Designing a minibinder against a DUF86 domain-containing protein

The starting design was a 65-residue minibinder that lay with its second helix across the target, a DUF86 domain-containing protein from Ardenticatenia. All structures and binding outcomes here were computed, and none was checked by experiment.

Target: MTRSYVDFLRDILNAIQDAQSFVKGIDLEDFLANKEKQYAVIRALEIIGEAAAQIPQEVRARYPKPPWREMVGMRNIVIHNYFGVDETVVWRTVQEDLPSLKRAINAMLKDLSKNA

Starting design: VNVDDLTPEERPQYLRRINGYRARIAELDASGAELAPFARRLVLLKISVTQGTFQRAIDERKAAQ

Binder Phe38 sat in a largely nonpolar pocket that included the target's Pro67, Met71, Leu98 and Leu101, with binder Leu35 alongside. Further along the helix, Leu42, Leu45 and Val49 covered target Met74, Ile77 and Val89. Binder Arg24, Glu34 and Arg41 made salt bridges, and Ser48 hydrogen-bonded to the backbone of a target loop. Each round altered the best design so far, called the parent.

1. Changing arginine 24 to serine, in the first helix, and phenylalanine 38 to arginine, in the second, was expected to hurt badly. No reliable binding pose emerged. The pair removed the arginine that paired with target Glu70 and put a charge where a ring had filled a nonpolar pocket; either could have been responsible.

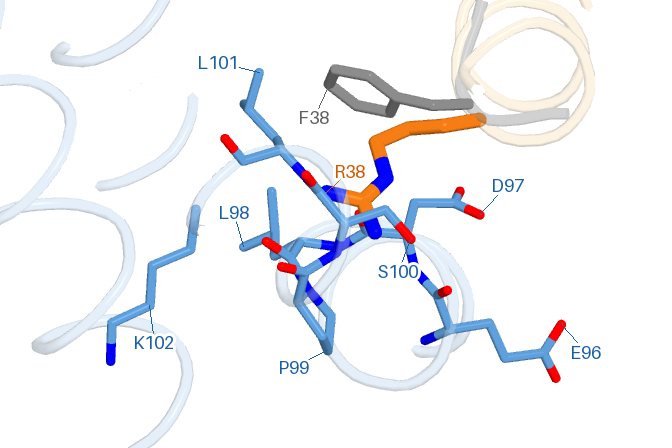
Phenylalanine 38 to arginine near target Asp97, Leu98 and Leu101, with the variant laid onto the earlier pose (old side chain gray, new orange, target blue). Here and below, any dashes link polar atoms that lie close in one sampled model; the text follows the consensus of the predictions, so the two can differ.

2. Arginine 56 to tryptophan, late in the second helix, was expected to hurt. The arginine had rested against target Tyr82 and Phe83, whereas the tryptophan found no lasting contact. Perhaps a flexible, positive side chain met those aromatic rings more easily than a rigid one.

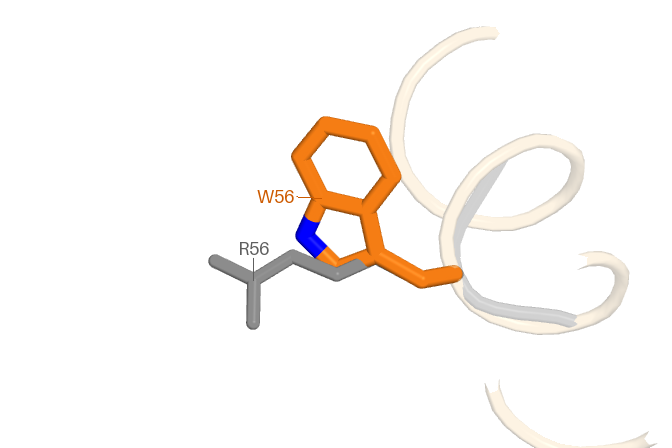
Arginine 56 to tryptophan, with the old binder laid onto the new pose and no target residue close enough to draw.

3. Leucine 42 to threonine with leucine 45 to phenylalanine was expected to do great harm. The binder could no longer be placed with confidence. These mid-helix leucines had covered target Met71, Met74, Ile77 and Val89, so shrinking one while enlarging the other may have spoiled a close fit.

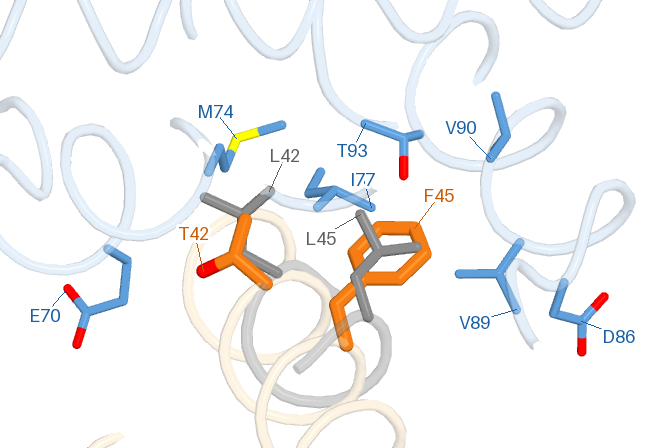
Leucine 42 to threonine and leucine 45 to phenylalanine, with target Met74, Ile77 and Val89.

4. Valine 49 to isoleucine with glycine 52 to alanine was expected to help greatly, and this design became the parent. Val49 had touched target Ile77; Ile49 met Val85 and made a backbone-to-backbone hydrogen bond with Gly84. Ala52 settled against Gly84, which the glycine had only grazed. Alanine also favors helices more than glycine does, but the two substitutions' shares were not separated.

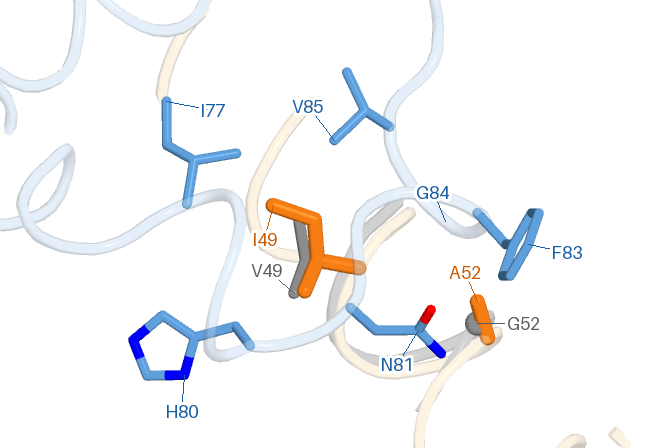
Valine 49 to isoleucine and glycine 52 to alanine, with target Ile77, Gly84 and Val85.

5. The substitution of alanine 39 to arginine was expected to hurt severely. The alanine had tucked against target Pro67 and Glu70. Arginine lost Pro67 and formed a salt bridge with Glu70, while binder Arg24 lost its own bridge to that residue. A tight spot had apparently been crowded for no net gain in charge pairing.

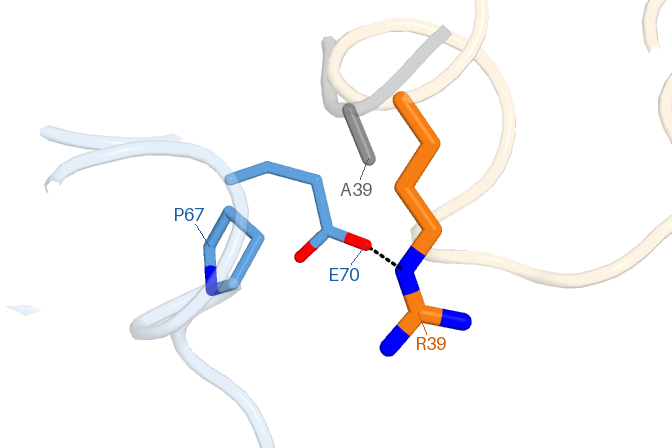
Alanine 39 to arginine, with target Pro67 and Glu70.

6. Phenylalanine 38 to tyrosine together with lysine 46 to phenylalanine was expected to help, and both were carried forward. Tyr38 kept the same pocket neighbors. Further along the helix, Phe46 traded the lysine's hydrogen bond to the backbone of target Gly73 for packing against Glu70, Gly73 and Met74. The contacts alone could not assign the credit.

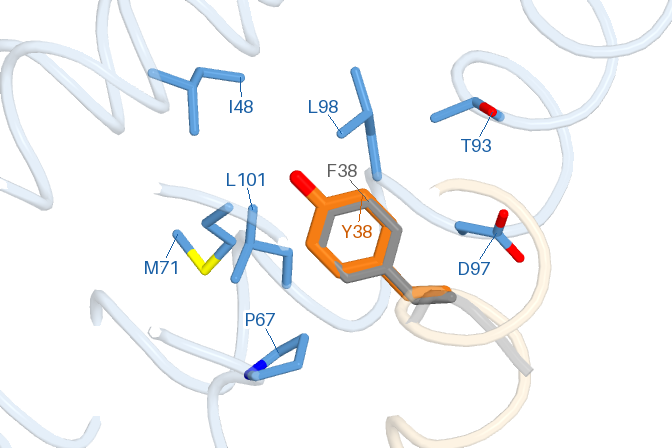
Phenylalanine 38 to tyrosine, with target Pro67, Met71, Asp97, Leu98 and Leu101.

7. Taking isoleucine 49 to valine was expected to make little difference, and the parent stayed. Valine lacked the backbone hydrogen bond to target Gly84 but still covered Ile77 and Val85. Either branched side chain seemed adequate, which suggested that Ala52 had mattered in round 4.

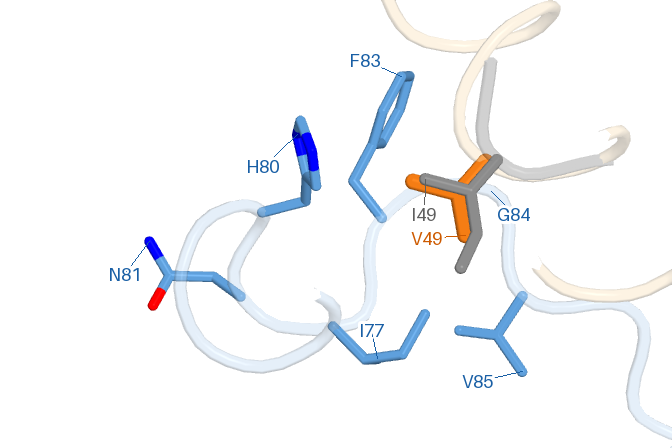
Isoleucine 49 to valine, with target Ile77, Gly84 and Val85.

8. Arginine 41 to histidine, in the second helix, was expected to help, and it gave the next parent. The arginine had formed salt bridges with target Glu96 and Asp97 but lay close to the positive Arg92. Histidine hydrogen-bonded to Asp97 and kept contact with Val89 and Arg92, while binder Leu44 gained Val89. Relief from like-charge repulsion may have outweighed the lost bridges.

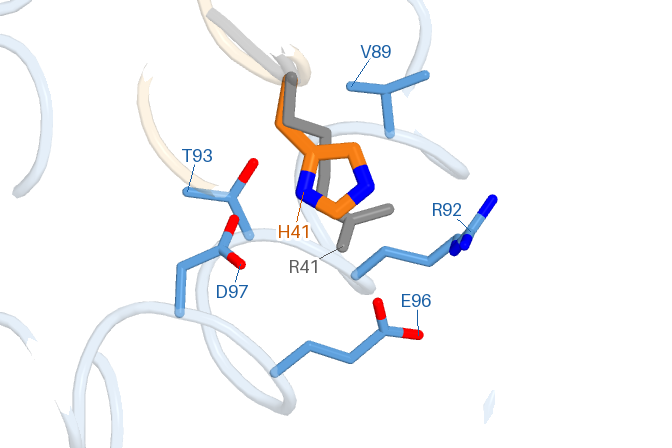
Arginine 41 to histidine, with target Val89, Arg92, Glu96 and Asp97.

9. With threonine 53 to serine, no real change was expected, and the substitution was not kept. At this edge of the interface the threonine had only brushed target His80, and serine held no consistent contact, so there was probably little to lose.

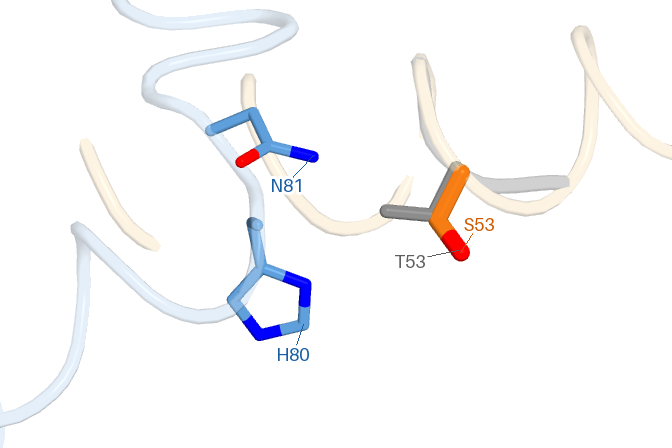
Threonine 53 to serine, with target His80 and Asn81.

10. Leucine 35 to serine, in the loop before the second helix, was expected to hurt a great deal. Leucine had spanned target Lys65, Pro67, Ser100 and Leu101. Serine kept Pro67 and hydrogen-bonded to the Lys65 backbone, but gave up Ser100 and Leu101, and binder Tyr38 lost Leu98. A polar bond was evidently a poor exchange for nonpolar cover beside the pocket.

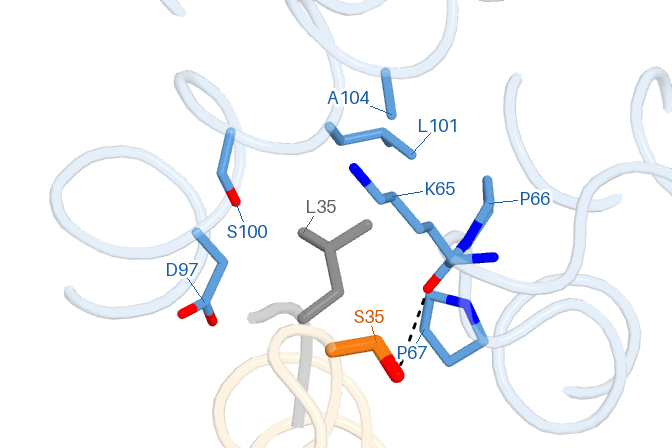
Leucine 35 to serine, with target Lys65, Pro67, Ser100 and Leu101.

11. Tyrosine 38 to arginine was expected to hurt heavily. Arginine made a salt bridge with target Asp97 and a hydrogen bond to the Glu96 backbone, but abandoned Pro67, Met71, Leu98 and Leu101. The charge seemed to prefer the polar rim, leaving the pocket unfilled. This substitution alone might therefore have accounted for round 1.

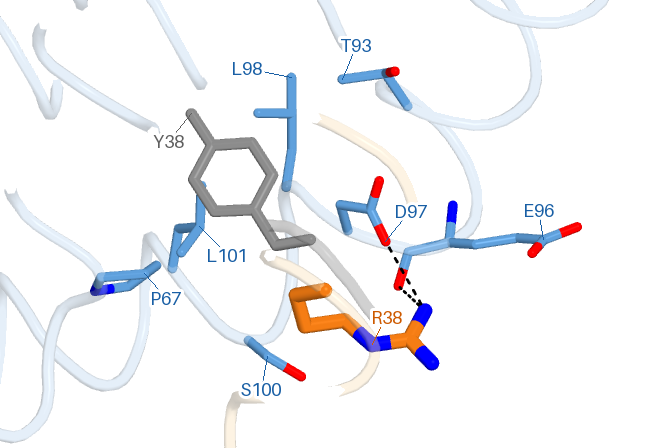
Tyrosine 38 to arginine, with target Pro67, Glu96, Asp97, Leu98 and Leu101.

12. Alanine 52 to tyrosine was expected neither to help nor to hurt, so alanine remained. The ring lay against target Phe83 and Gly84, where alanine now made only glancing contact with Gly84, while binder Leu44 lost Val89. This end of the helix appeared to accept bulk without rewarding it.

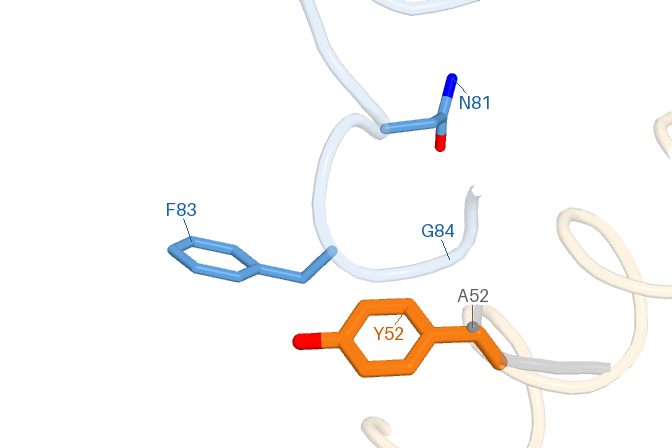
Alanine 52 to tyrosine, with target Phe83 and Gly84.

13. Changing isoleucine 49 to phenylalanine was expected to hurt. The ring kept target Ile77, and the backbone hydrogen bond to Gly84 survived, but contact with His80 and Val85 went. Since both valine and isoleucine could reach Val85, a compact, branched shape probably suited this site better.

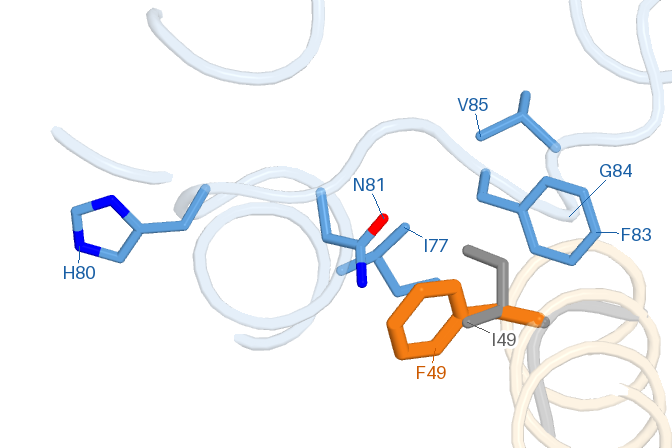
Isoleucine 49 to phenylalanine, with target Ile77, His80, Gly84 and Val85.

14. Arginine 24 to lysine with leucine 42 to histidine was expected to hurt badly. The prediction gave no dependable pose. Lysine preserved the charge that had paired with target Glu70, whereas histidine brought a polar ring to the leucine's place against Met71 and Met74. That made histidine the likelier cause, though it was not tried alone.

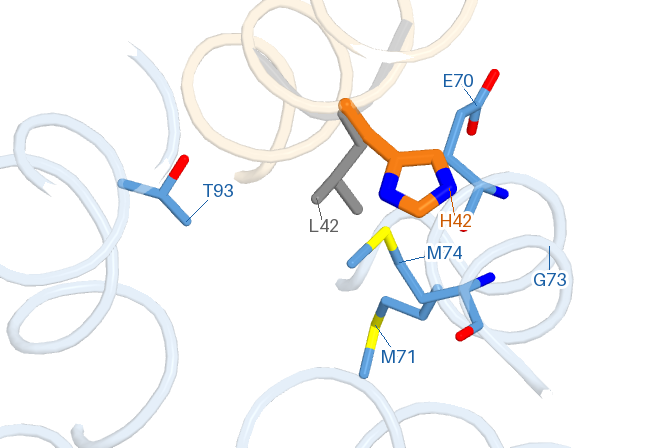
Leucine 42 to histidine near target Glu70, Met71 and Met74, with the variant laid onto the earlier pose.

15. Phenylalanine 46 to lysine with isoleucine 49 to valine was expected to leave binding much the same, and the parent stood. Lys46 regained its hydrogen bond to the target's Gly73 backbone in place of the ring's packing, and Val49 still covered Ile77 and Val85. Phe46 thus looked dispensable, which pointed indirectly to Tyr38 for the gain in round 6.

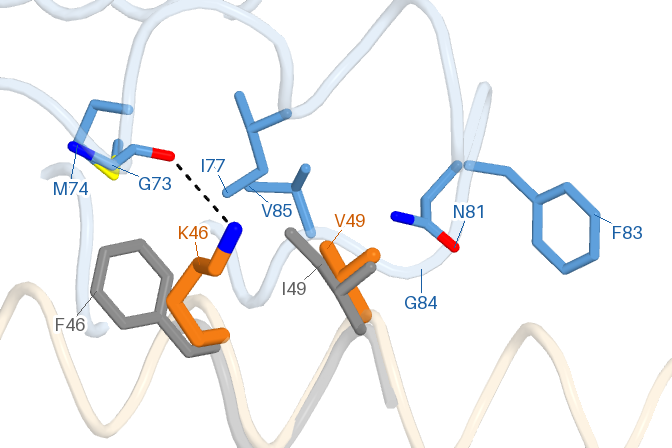
Phenylalanine 46 to lysine and isoleucine 49 to valine, with target Gly73, Met74, Ile77 and Val85.

16. Leucine 35 to arginine with leucine 45 to phenylalanine was expected to do serious harm. No convincing complex formed in the model. Arginine placed a positive charge near target Lys65, and phenylalanine added bulk where leucine had fitted among Met74, Asp86, Val89 and Val90. Either change could have disrupted the fit.

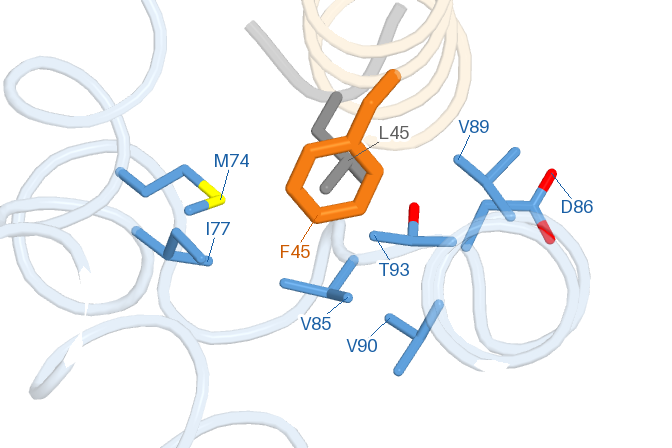
Leucine 45 to phenylalanine, with target Met74, Asp86, Val89 and Val90.

17. Proline 37 to serine with histidine 41 to tyrosine was expected to hurt greatly. Early in the second helix, Ser37 hydrogen-bonded to target Asp97, which proline had scarcely reached. Tyr41 added contact with Thr93 and Glu96 and hydrogen-bonded to Glu96 instead of Asp97. These richer contacts did not explain the loss.

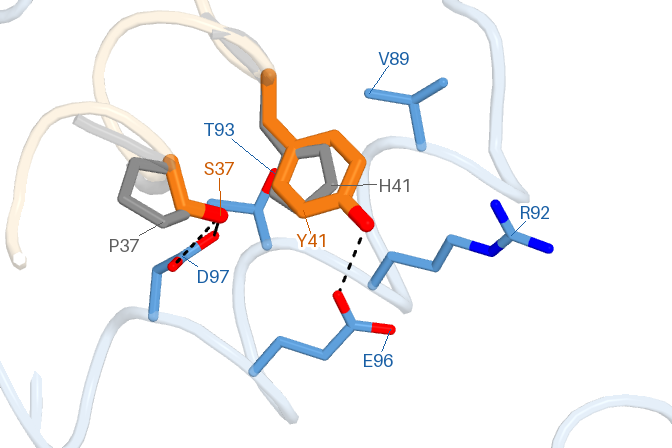
Proline 37 to serine and histidine 41 to tyrosine, with target Thr93, Glu96 and Asp97.

18. Leucine 35 to phenylalanine with leucine 42 to lysine was expected to hurt sharply. Phe35 kept the leucine's neighbors and added target Pro66 and Ala104. Lys42 touched Gly73 and Met74 but lost Glu70 and Met71, and binder Tyr38 lost Leu98. A charge on this nonpolar patch was a plausible cause, although the larger ring may also have shifted the fit.

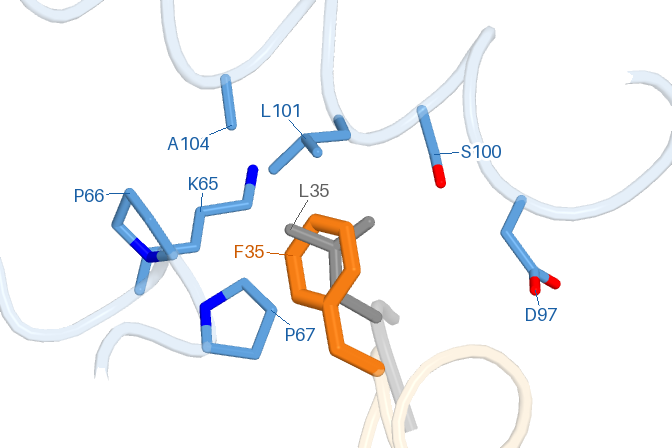
Leucine 35 to phenylalanine, with target Lys65, Pro66, Pro67, Leu101 and Ala104.

19. Serine 48 to arginine, in the second helix, was expected to hurt. A hydrogen bond to the backbone of target Gly84 gave way to a salt bridge with Asp86, and binder Leu44 lost Val89. The short serine probably let the helix sit closer to this target loop.

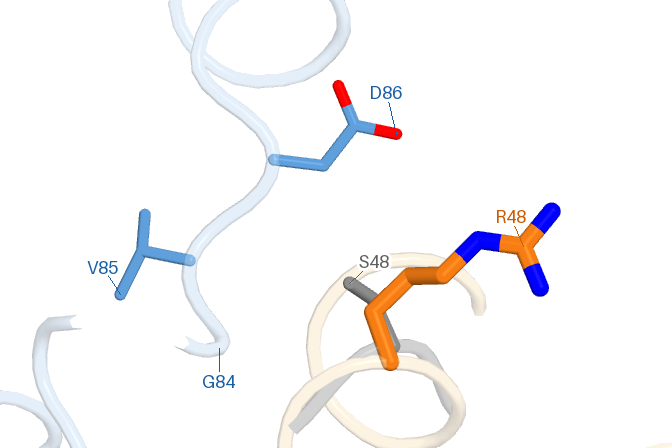
Serine 48 to arginine, with target Gly84, Val85 and Asp86.

The best design overall was the parent from round 8, carrying Tyr38, His41, Phe46, Ile49 and Ala52. It was expected to bind far better than the starting design, and its interface was predicted with confidence.

Final design: VNVDDLTPEERPQYLRRINGYRARIAELDASGAELAPYARHLVLLFISITQATFQRAIDERKAAQ

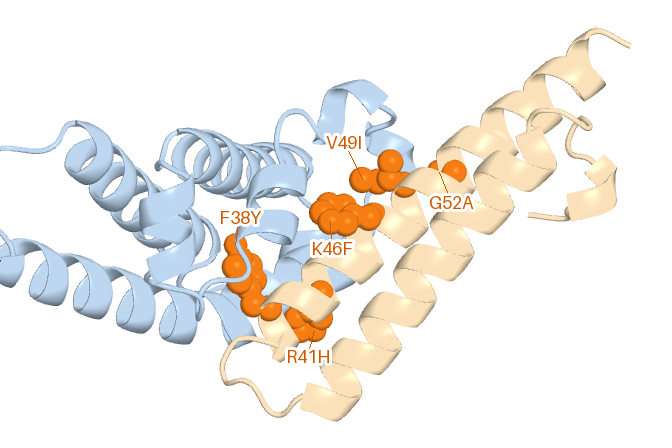
The whole final complex, with the target pale blue, the binder pale orange and the side chains that differ from the start as orange spheres.

The predictions favored a nonpolar core: an aromatic ring at binder position 38 in the pocket lined by target Pro67, Met71, Leu98 and Leu101, with leucine at 35 beside it and a small alanine at 39. They also favored keeping Leu42 and Leu45 over target Met74 and Val89, although these were only changed alongside other residues. Position 49 suited isoleucine or valine against target Ile77 and Val85.

Around that core, the predictions preferred histidine at binder position 41 for target Asp97, serine at 48 for the Gly84 backbone, and arginine over tryptophan at 56. Binder Arg24 paired with target Glu70 but was never changed alone. Positions 46, 52 and 53 appeared tolerant, though glycine at 52 was probably less suitable. The predictions argued against serine at 35, a large ring at 49, and arginine at 38, 39 or 48, where a new salt bridge did not make up for the close fit it displaced.